The target is a putative amidophosphoribosyltransferase from Lewinellaceae.

Target sequence (possibly a single domain): MEVKIACPKCDWEPDGHKHWICDNCSTVFDTFETTGICPSCKKQFKDTECISCTKLSPHLDWYRNLDDWLMEQLAKIRERILADTE

Starting nanobody (numbered sequentially along the chain): QWQLVESGGGLVQAGGSLRLSCTASGFIFSLVNMGWYRQTAGNEREWVALIDVDGNTDYADSVKGRFTISRDNAKNTVYLQMNSLKPEDTAVYYCTAYRISDDSVRPVYWGQGTPVTVSS

Computed backbone of the complex, before any changes:
Amino acid sequence: MEVKIACPKCDWEPDGHKHWICDNCSTVFDTFETTGICPSCKKQFKDTECISCTKLSPHLDWYRNLDDWLMEQLAKIRERILADTE
Amino acid sequence: QWQLVESGGGLVQAGGSLRLSCTASGFIFSLVNMGWYRQTAGNEREWVALIDVDGNTDYADSVKGRFTISRDNAKNTVYLQMNSLKPEDTAVYYCTAYRISDDSVRPVYWGQGTPVTVSS
């Protein structure tokens, strides 16, 4: 299972282009490349506005299947450990 | 819904002056930062100037002292006064806007661009 990035409200998918601007230092960047961090001044943003629907969502809500992906990784670790004890 | 329309570009002799204008719609203009970028063929867009909601300005070193950014909130318009123009100022000039917000990262909005040519 892969983590998918899409707007929580309208399903718009980031296209890899630099659409967002840091209000602290005016750097234009792709906030999904940097997980919500300005690459210049290192300010962490909590919310991200969608360019398609103009609605604001918590940045983490854009990462779909994140919980499922994490559970899958943990299950793989558990399987390896249990196999060594049998 | 959000629109920025630039005007005032054209052909000018080196040492001359031009004034660019950018009219914004779909914004509460007094709540956005405004700026100018420029782009030459085959290159990334280069930052030129910024004016914030309080009227504070900042400039790229290459234009400092020659270019002046200003805003007229009553007309929803930002200006770029370009003096002492050089051939290296030749570019397509883009108006930009973005809203200010705590903890939120927001898109920058771009105009269509207005070409400026400075002949030697």

All structures and outcomes described here are predicted by a model, and none is an experimental measurement.

## V105F

In CDR3 of the starting binder, which serves as the initial reference, V105 sits among target W20, F29, T31, F45 and T48 and forms backbone hydrogen bonds with D47 and E49. The V105F mutant ranks far lower and is not kept. The model cannot place it reliably on the target, possibly because a phenyl ring is too large for the space that valine occupies.

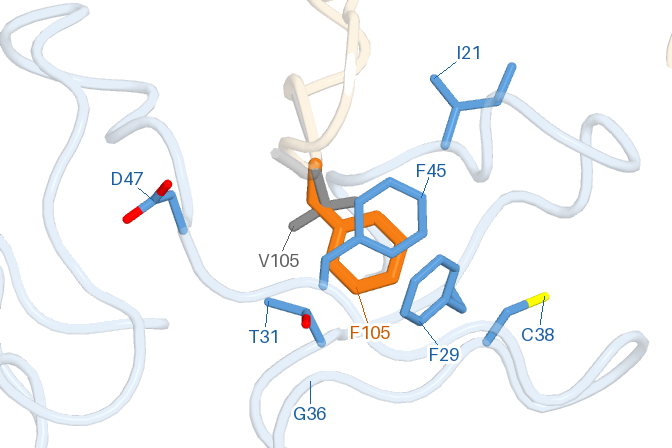
V105F, with the old side chain in gray, the new one in orange and target residues, including F29, T31 and F45, in blue. Dashes in these pictures mark polar contacts in a single prediction; the text counts only contacts that most of the models share.

## V105P

Proline replaces the same valine, whose main chain pairs with target D47 and E49. The mutation is predicted to be severely damaging, and valine stays. No dependable complex emerges. Proline lacks an amide hydrogen and restricts the backbone, so it probably disrupts that pairing.

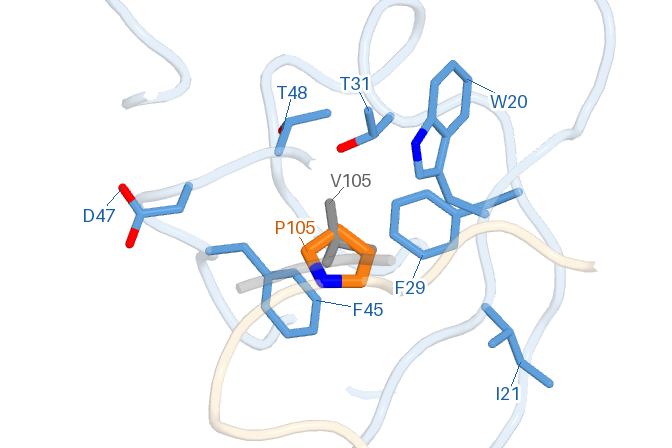
V105P with target W20, F29, F45 and D47.

## S101Y

S101Y places a large aromatic ring at a CDR3 position where serine only grazes target D23. By the model, this mutant is much less likely to bind, and the reference is unchanged. Its placement is uncertain. The serine's faint contact does not explain so large an effect, although the loop may have little room here.

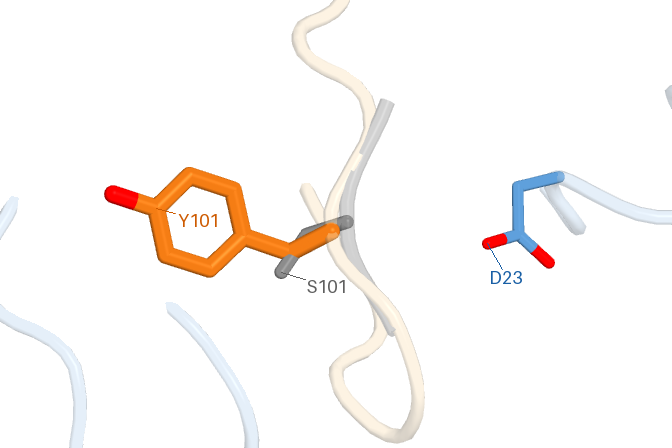
S101Y beside target D23.

## V105Y

Tyrosine is substituted for binder V105, in the pocket lined by target W20, F29 and F45. This mutant falls far below the reference and is dropped. The model finds no convincing bound arrangement. As with phenylalanine, the likely difficulty is bulk, even in a pocket that is itself aromatic.

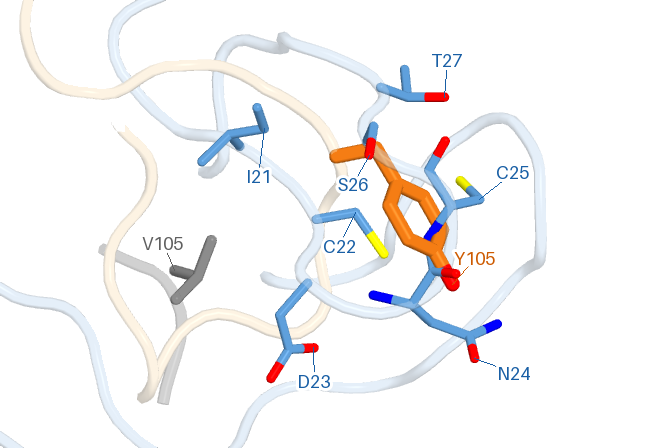
V105Y superimposed on the reference pose, with the target segment from I21 to T27.

## R106K

R106K exchanges one positive side chain for another in CDR3, where arginine lies against target E49, forms a salt bridge with it and pairs with the I21 backbone. The change is predicted to be deleterious, so arginine is retained. Lysine preserves these contacts, but binder Y109 loses its hydrogen bond to E49. Arginine's broader charged group may suit this site better, though the contacts give no firm explanation.

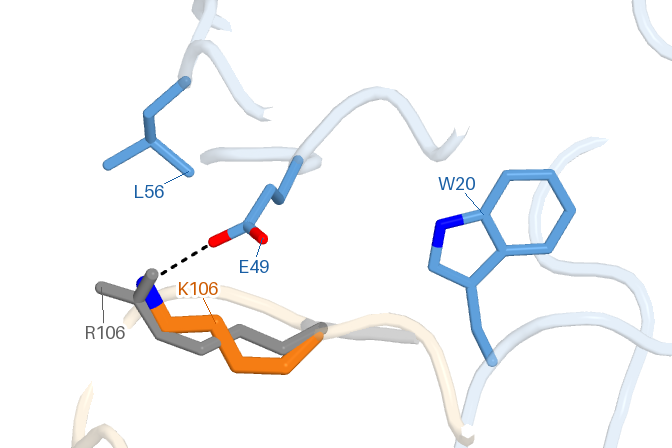
R106K with target W20, E49 and L56.

## P107L

Leucine replaces P107, a CDR3 residue that rests against target W20, E49 and I51. The mutant ranks higher and becomes the reference. L107 keeps those neighbors, reaches H19 and adds a backbone hydrogen bond to E49. Elsewhere, binder R106 now touches target L56 and binder W110 touches target V28, while the bond from Y109 to E49 is lost. Leucine probably helps by covering more surface and by supplying the amide hydrogen that proline lacks.

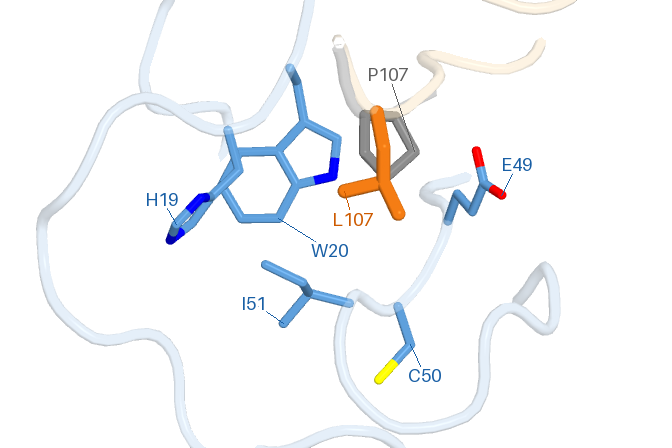
P107L with target H19, W20, E49 and I51.

## I100P

I100P alters a CDR3 residue that has no persistent contact with the target. It is predicted to be beneficial and is carried forward with P107L in the new reference. Proline makes no lasting contact either, but binder S104 gains a hydrogen bond to target D47. The effect appears indirect, perhaps because the ring holds the loop in a shape suited to the target.

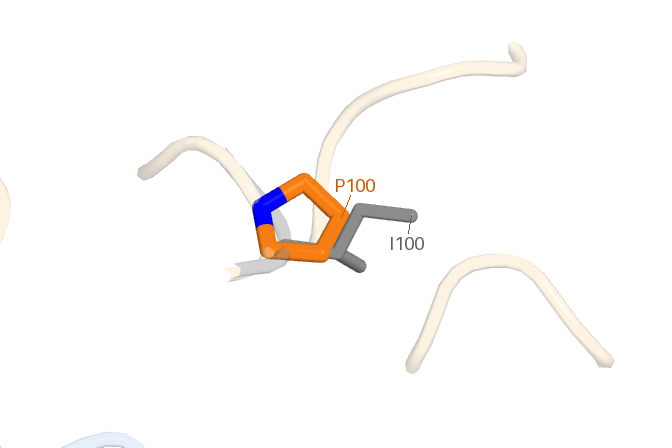
I100P, with no target residue near enough to be shown.

## V108N

Binder V108, in CDR3, lies against target I21 and V28 and pairs with the H19 backbone. With asparagine in its place, the model judges the nanobody less likely to bind, and the mutation is discarded. N108 keeps the same contacts, but framework Y37 loses a hydrogen bond to the target V28 backbone, and binder D102 moves away from target D23. A polar amide is probably a poorer partner for the nonpolar I21 and V28.

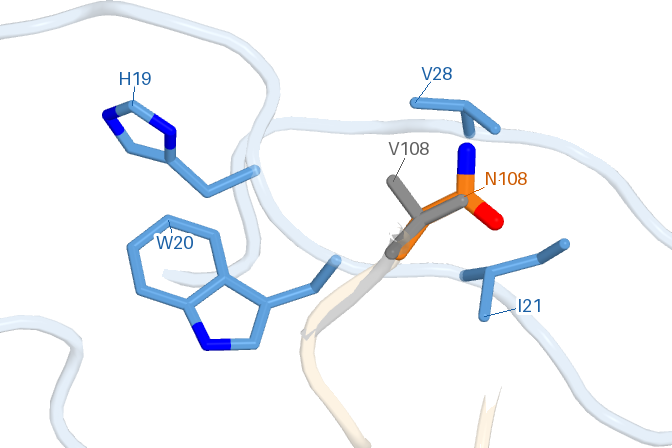
V108N with target H19, W20, I21 and V28.

## L107Y

L107Y puts an aromatic ring where the binder's leucine touches target H19, W20, E49 and I51. The result ranks below the reference, which keeps leucine. Tyrosine adds a hydrogen bond to H19 and retains the backbone bond to E49, but no longer packs against that residue. Hydrogen bonds from binder Y37 to target V28 and from binder S104 to target D47 also disappear, suggesting that the rigid ring shifts the fit.

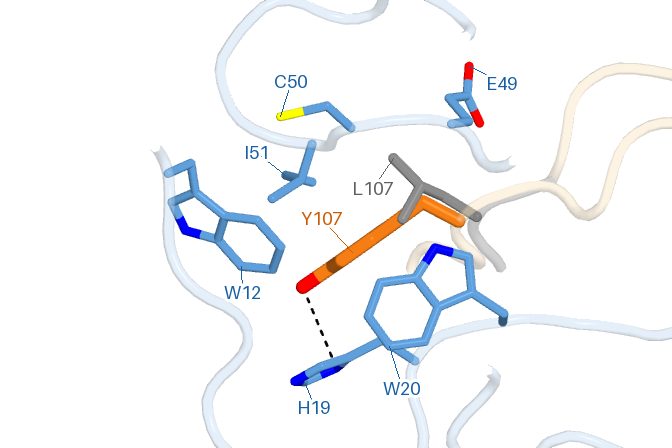
L107Y with target H19, W20, E49 and I51.

## V105E

V105E introduces a charge where the binder's valine meets target W20, F29, T31, F45 and T48. It is predicted to be damaging and is not adopted. Glutamate keeps the backbone pairing and hydrogen-bonds to target T31, T48 and H59, but gives up packing against F29 and T48. Binder Y37 and S104 lose their hydrogen bonds as well. The new polar contacts probably do not repay the cost of burying a carboxylate.

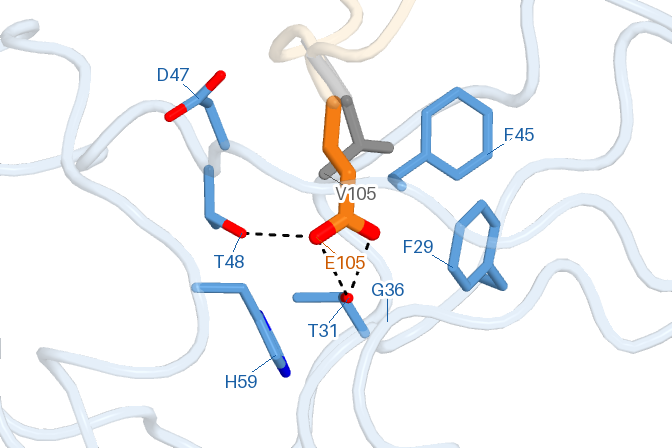
V105E with target F29, T31, T48 and H59.

## Y98H

Histidine replaces Y98, a CDR3 residue whose ring rests on target I21 and D23. The mutation is predicted to be neutral, and the reference keeps tyrosine. H98 still touches I21 but no longer D23. A smaller ring appears sufficient, which suggests that the D23 contact contributes little.

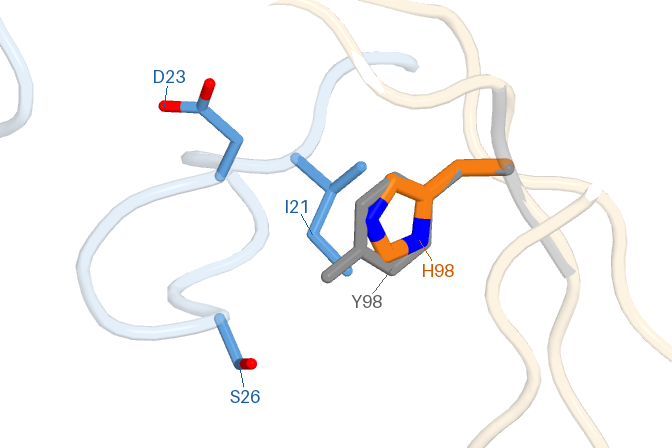
Y98H with target I21, D23 and S26.

## V105Q

V105Q places an uncharged amide in the pocket where the binder's valine contacts target W20, F29 and F45. The mutant ranks far lower and is set aside. Glutamine retains the valine's contacts and adds a hydrogen bond to T31. However, binder D103 and S104 lose their hydrogen bonds to target D47, as does Y37 to target V28. The longer polar chain may unsettle the adjoining loop, but the contacts do not clearly explain why it fares worse than glutamate.

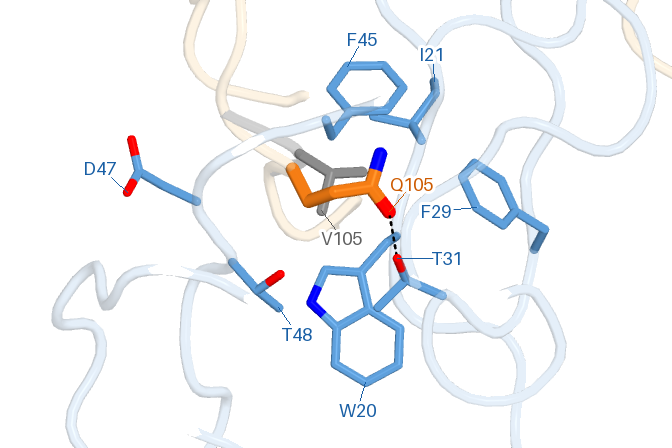
V105Q with target W20, F29, T31, F45 and D47.

## S101R

Arginine replaces binder S101, bringing a positive charge to a position that lightly brushes the acidic target D23. The change is predicted to be strongly deleterious, and serine remains. The model gives no trustworthy placement, so there is no evidence of a salt bridge. Together with S101Y, this suggests that size matters more here than complementary charge.

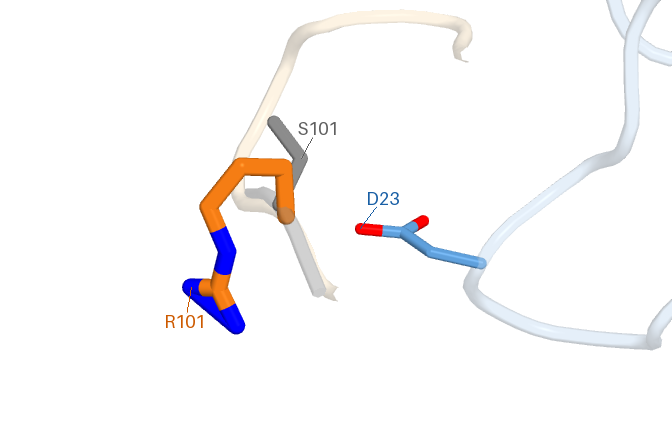
S101R beside target D23.

## D103Y

In CDR3, D103 pairs with the backbone of target K46 and D47, lies against K46 and forms a salt bridge with it. D103Y is predicted to be tolerated, ranking about level with the reference, and is not carried forward. Tyrosine loses the salt bridge but keeps the backbone bonds and the packing. These contacts therefore seem more important than the charge.

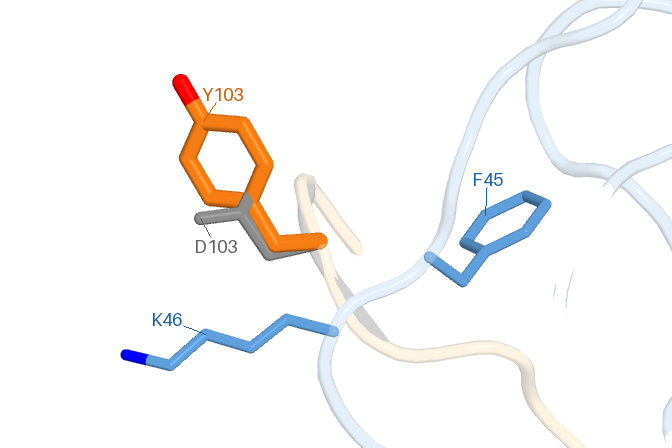
D103Y with target F45 and K46.

## Y98D

Y98D swaps the binder's ring over target I21 and D23 for a short acidic side chain. Binding becomes far less likely by the model, so tyrosine stays. Aspartate touches only I21, and binder Y37 and S104 lose their hydrogen bonds to the target. Because histidine gives up the D23 contact without penalty, the likelier causes are the missing ring and the negative charge near D23.

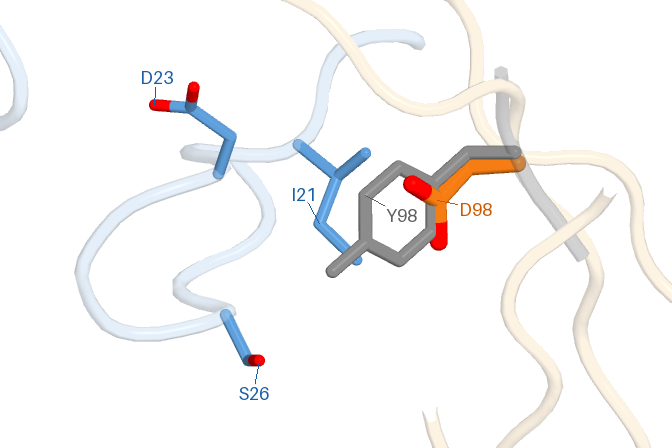
Y98D with target I21, D23 and S26.

## S101H

Histidine takes the place of binder S101, which makes only marginal contact with target D23. This mutant ranks lower and is not retained. H101 forms a backbone hydrogen bond with D23, while binder Y37 loses its bond to target V28. The penalty is milder than with tyrosine or arginine, consistent with a position that has limited room.

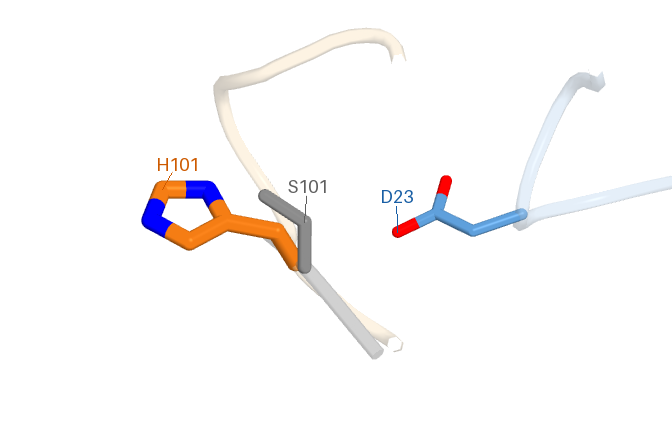
S101H beside target D23.

## V105T

V105T keeps the branched shape of the binder's valine, enclosed by target W20, F29, T31, F45 and T48, but turns a methyl group into a hydroxyl. The mutation is predicted to be deleterious, and the reference stands. Threonine keeps most of the packing and hydrogen-bonds to T48 and the D47 backbone. Binder S101 gains a hydrogen bond to target D23, while Y37 and S104 lose theirs. With size nearly constant, the result suggests that the pocket prefers a nonpolar occupant.

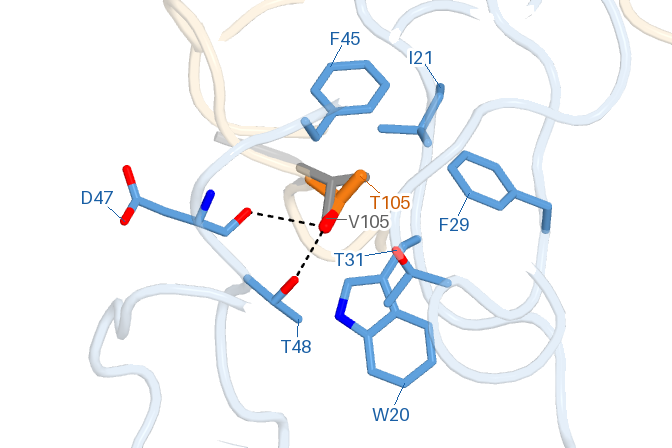
V105T with target W20, F29, F45, D47 and T48.

## D102K

D102K reverses the charge of a CDR3 residue that lies near the similarly negative target D23 and forms a backbone hydrogen bond with target K43. The mutant ranks about the same as the reference, which retains aspartate. Lysine keeps the K43 bond and removes the pairing of like charges. That repulsion apparently costs little, perhaps because solvent screens it.

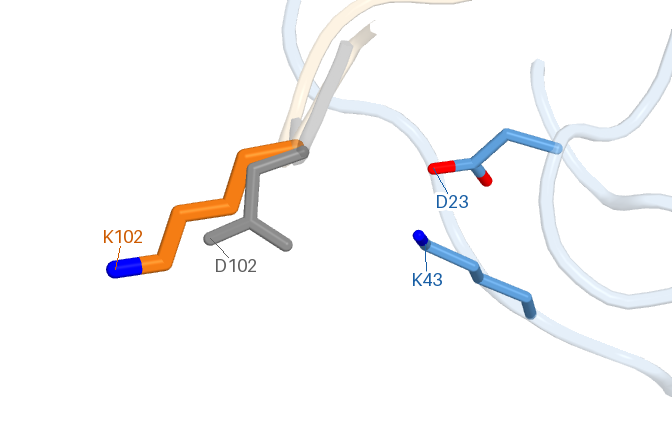
D102K with target D23 and K43.

## Overall design and target preferences

The highest-ranked design carries P107L and I100P. It ranks far above the starting nanobody, and its interface is predicted with confidence.

Final sequence: QWQLVESGGGLVQAGGSLRLSCTASGFIFSLVNMGWYRQTAGNEREWVALIDVDGNTDYADSVKGRFTISRDNAKNTVYLQMNSLKPEDTAVYYCTAYRPSDDSVRLVYWGQGTPVTVSS

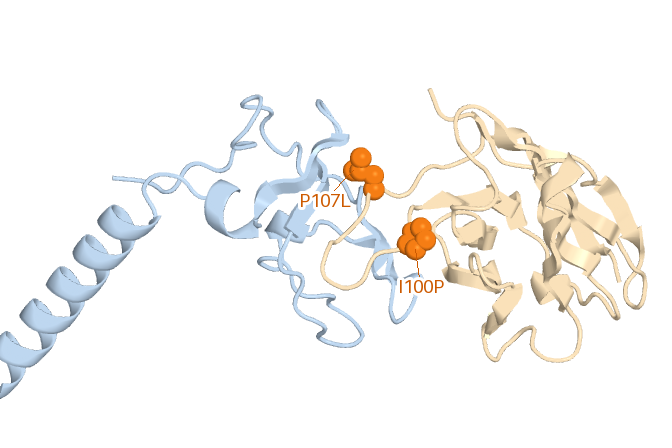
The final complex, with the target in pale blue, the binder in pale orange and the side chains of P100 and L107 as orange spheres.

The predictions favor a binder whose CDR3 pairs backbone to backbone with the target: D103 and V105 with target K46, D47 and E49, and R106 and V108 with target I21 and H19. Binder R99 and R106 form salt bridges with target E49, and arginine is preferred to lysine at 106. Framework Y37, W47 and W110 cover target S26 and V28, while framework E44 pairs with target K18, although no mutant tests these residues.

Binder position 105 favors a small nonpolar side chain for the pocket around target W20, F29 and F45, and valine outranks every replacement tried. Leucine is preferred at 107, and valine is preferred to asparagine at 108. Position 98 favors a ring, either tyrosine or histidine, against target I21. Proline at 100 and a small serine at 101 appear to support the loop's shape, whereas the negative charges at 102 and 103 each seem dispensable.

The predictions argue against aromatic, polar or proline residues at 105, bulky residues at 101, tyrosine in place of leucine at 107 and aspartate at 98. An added hydrogen bond is not enough to improve a design when it comes at the expense of nonpolar fit or neighboring contacts.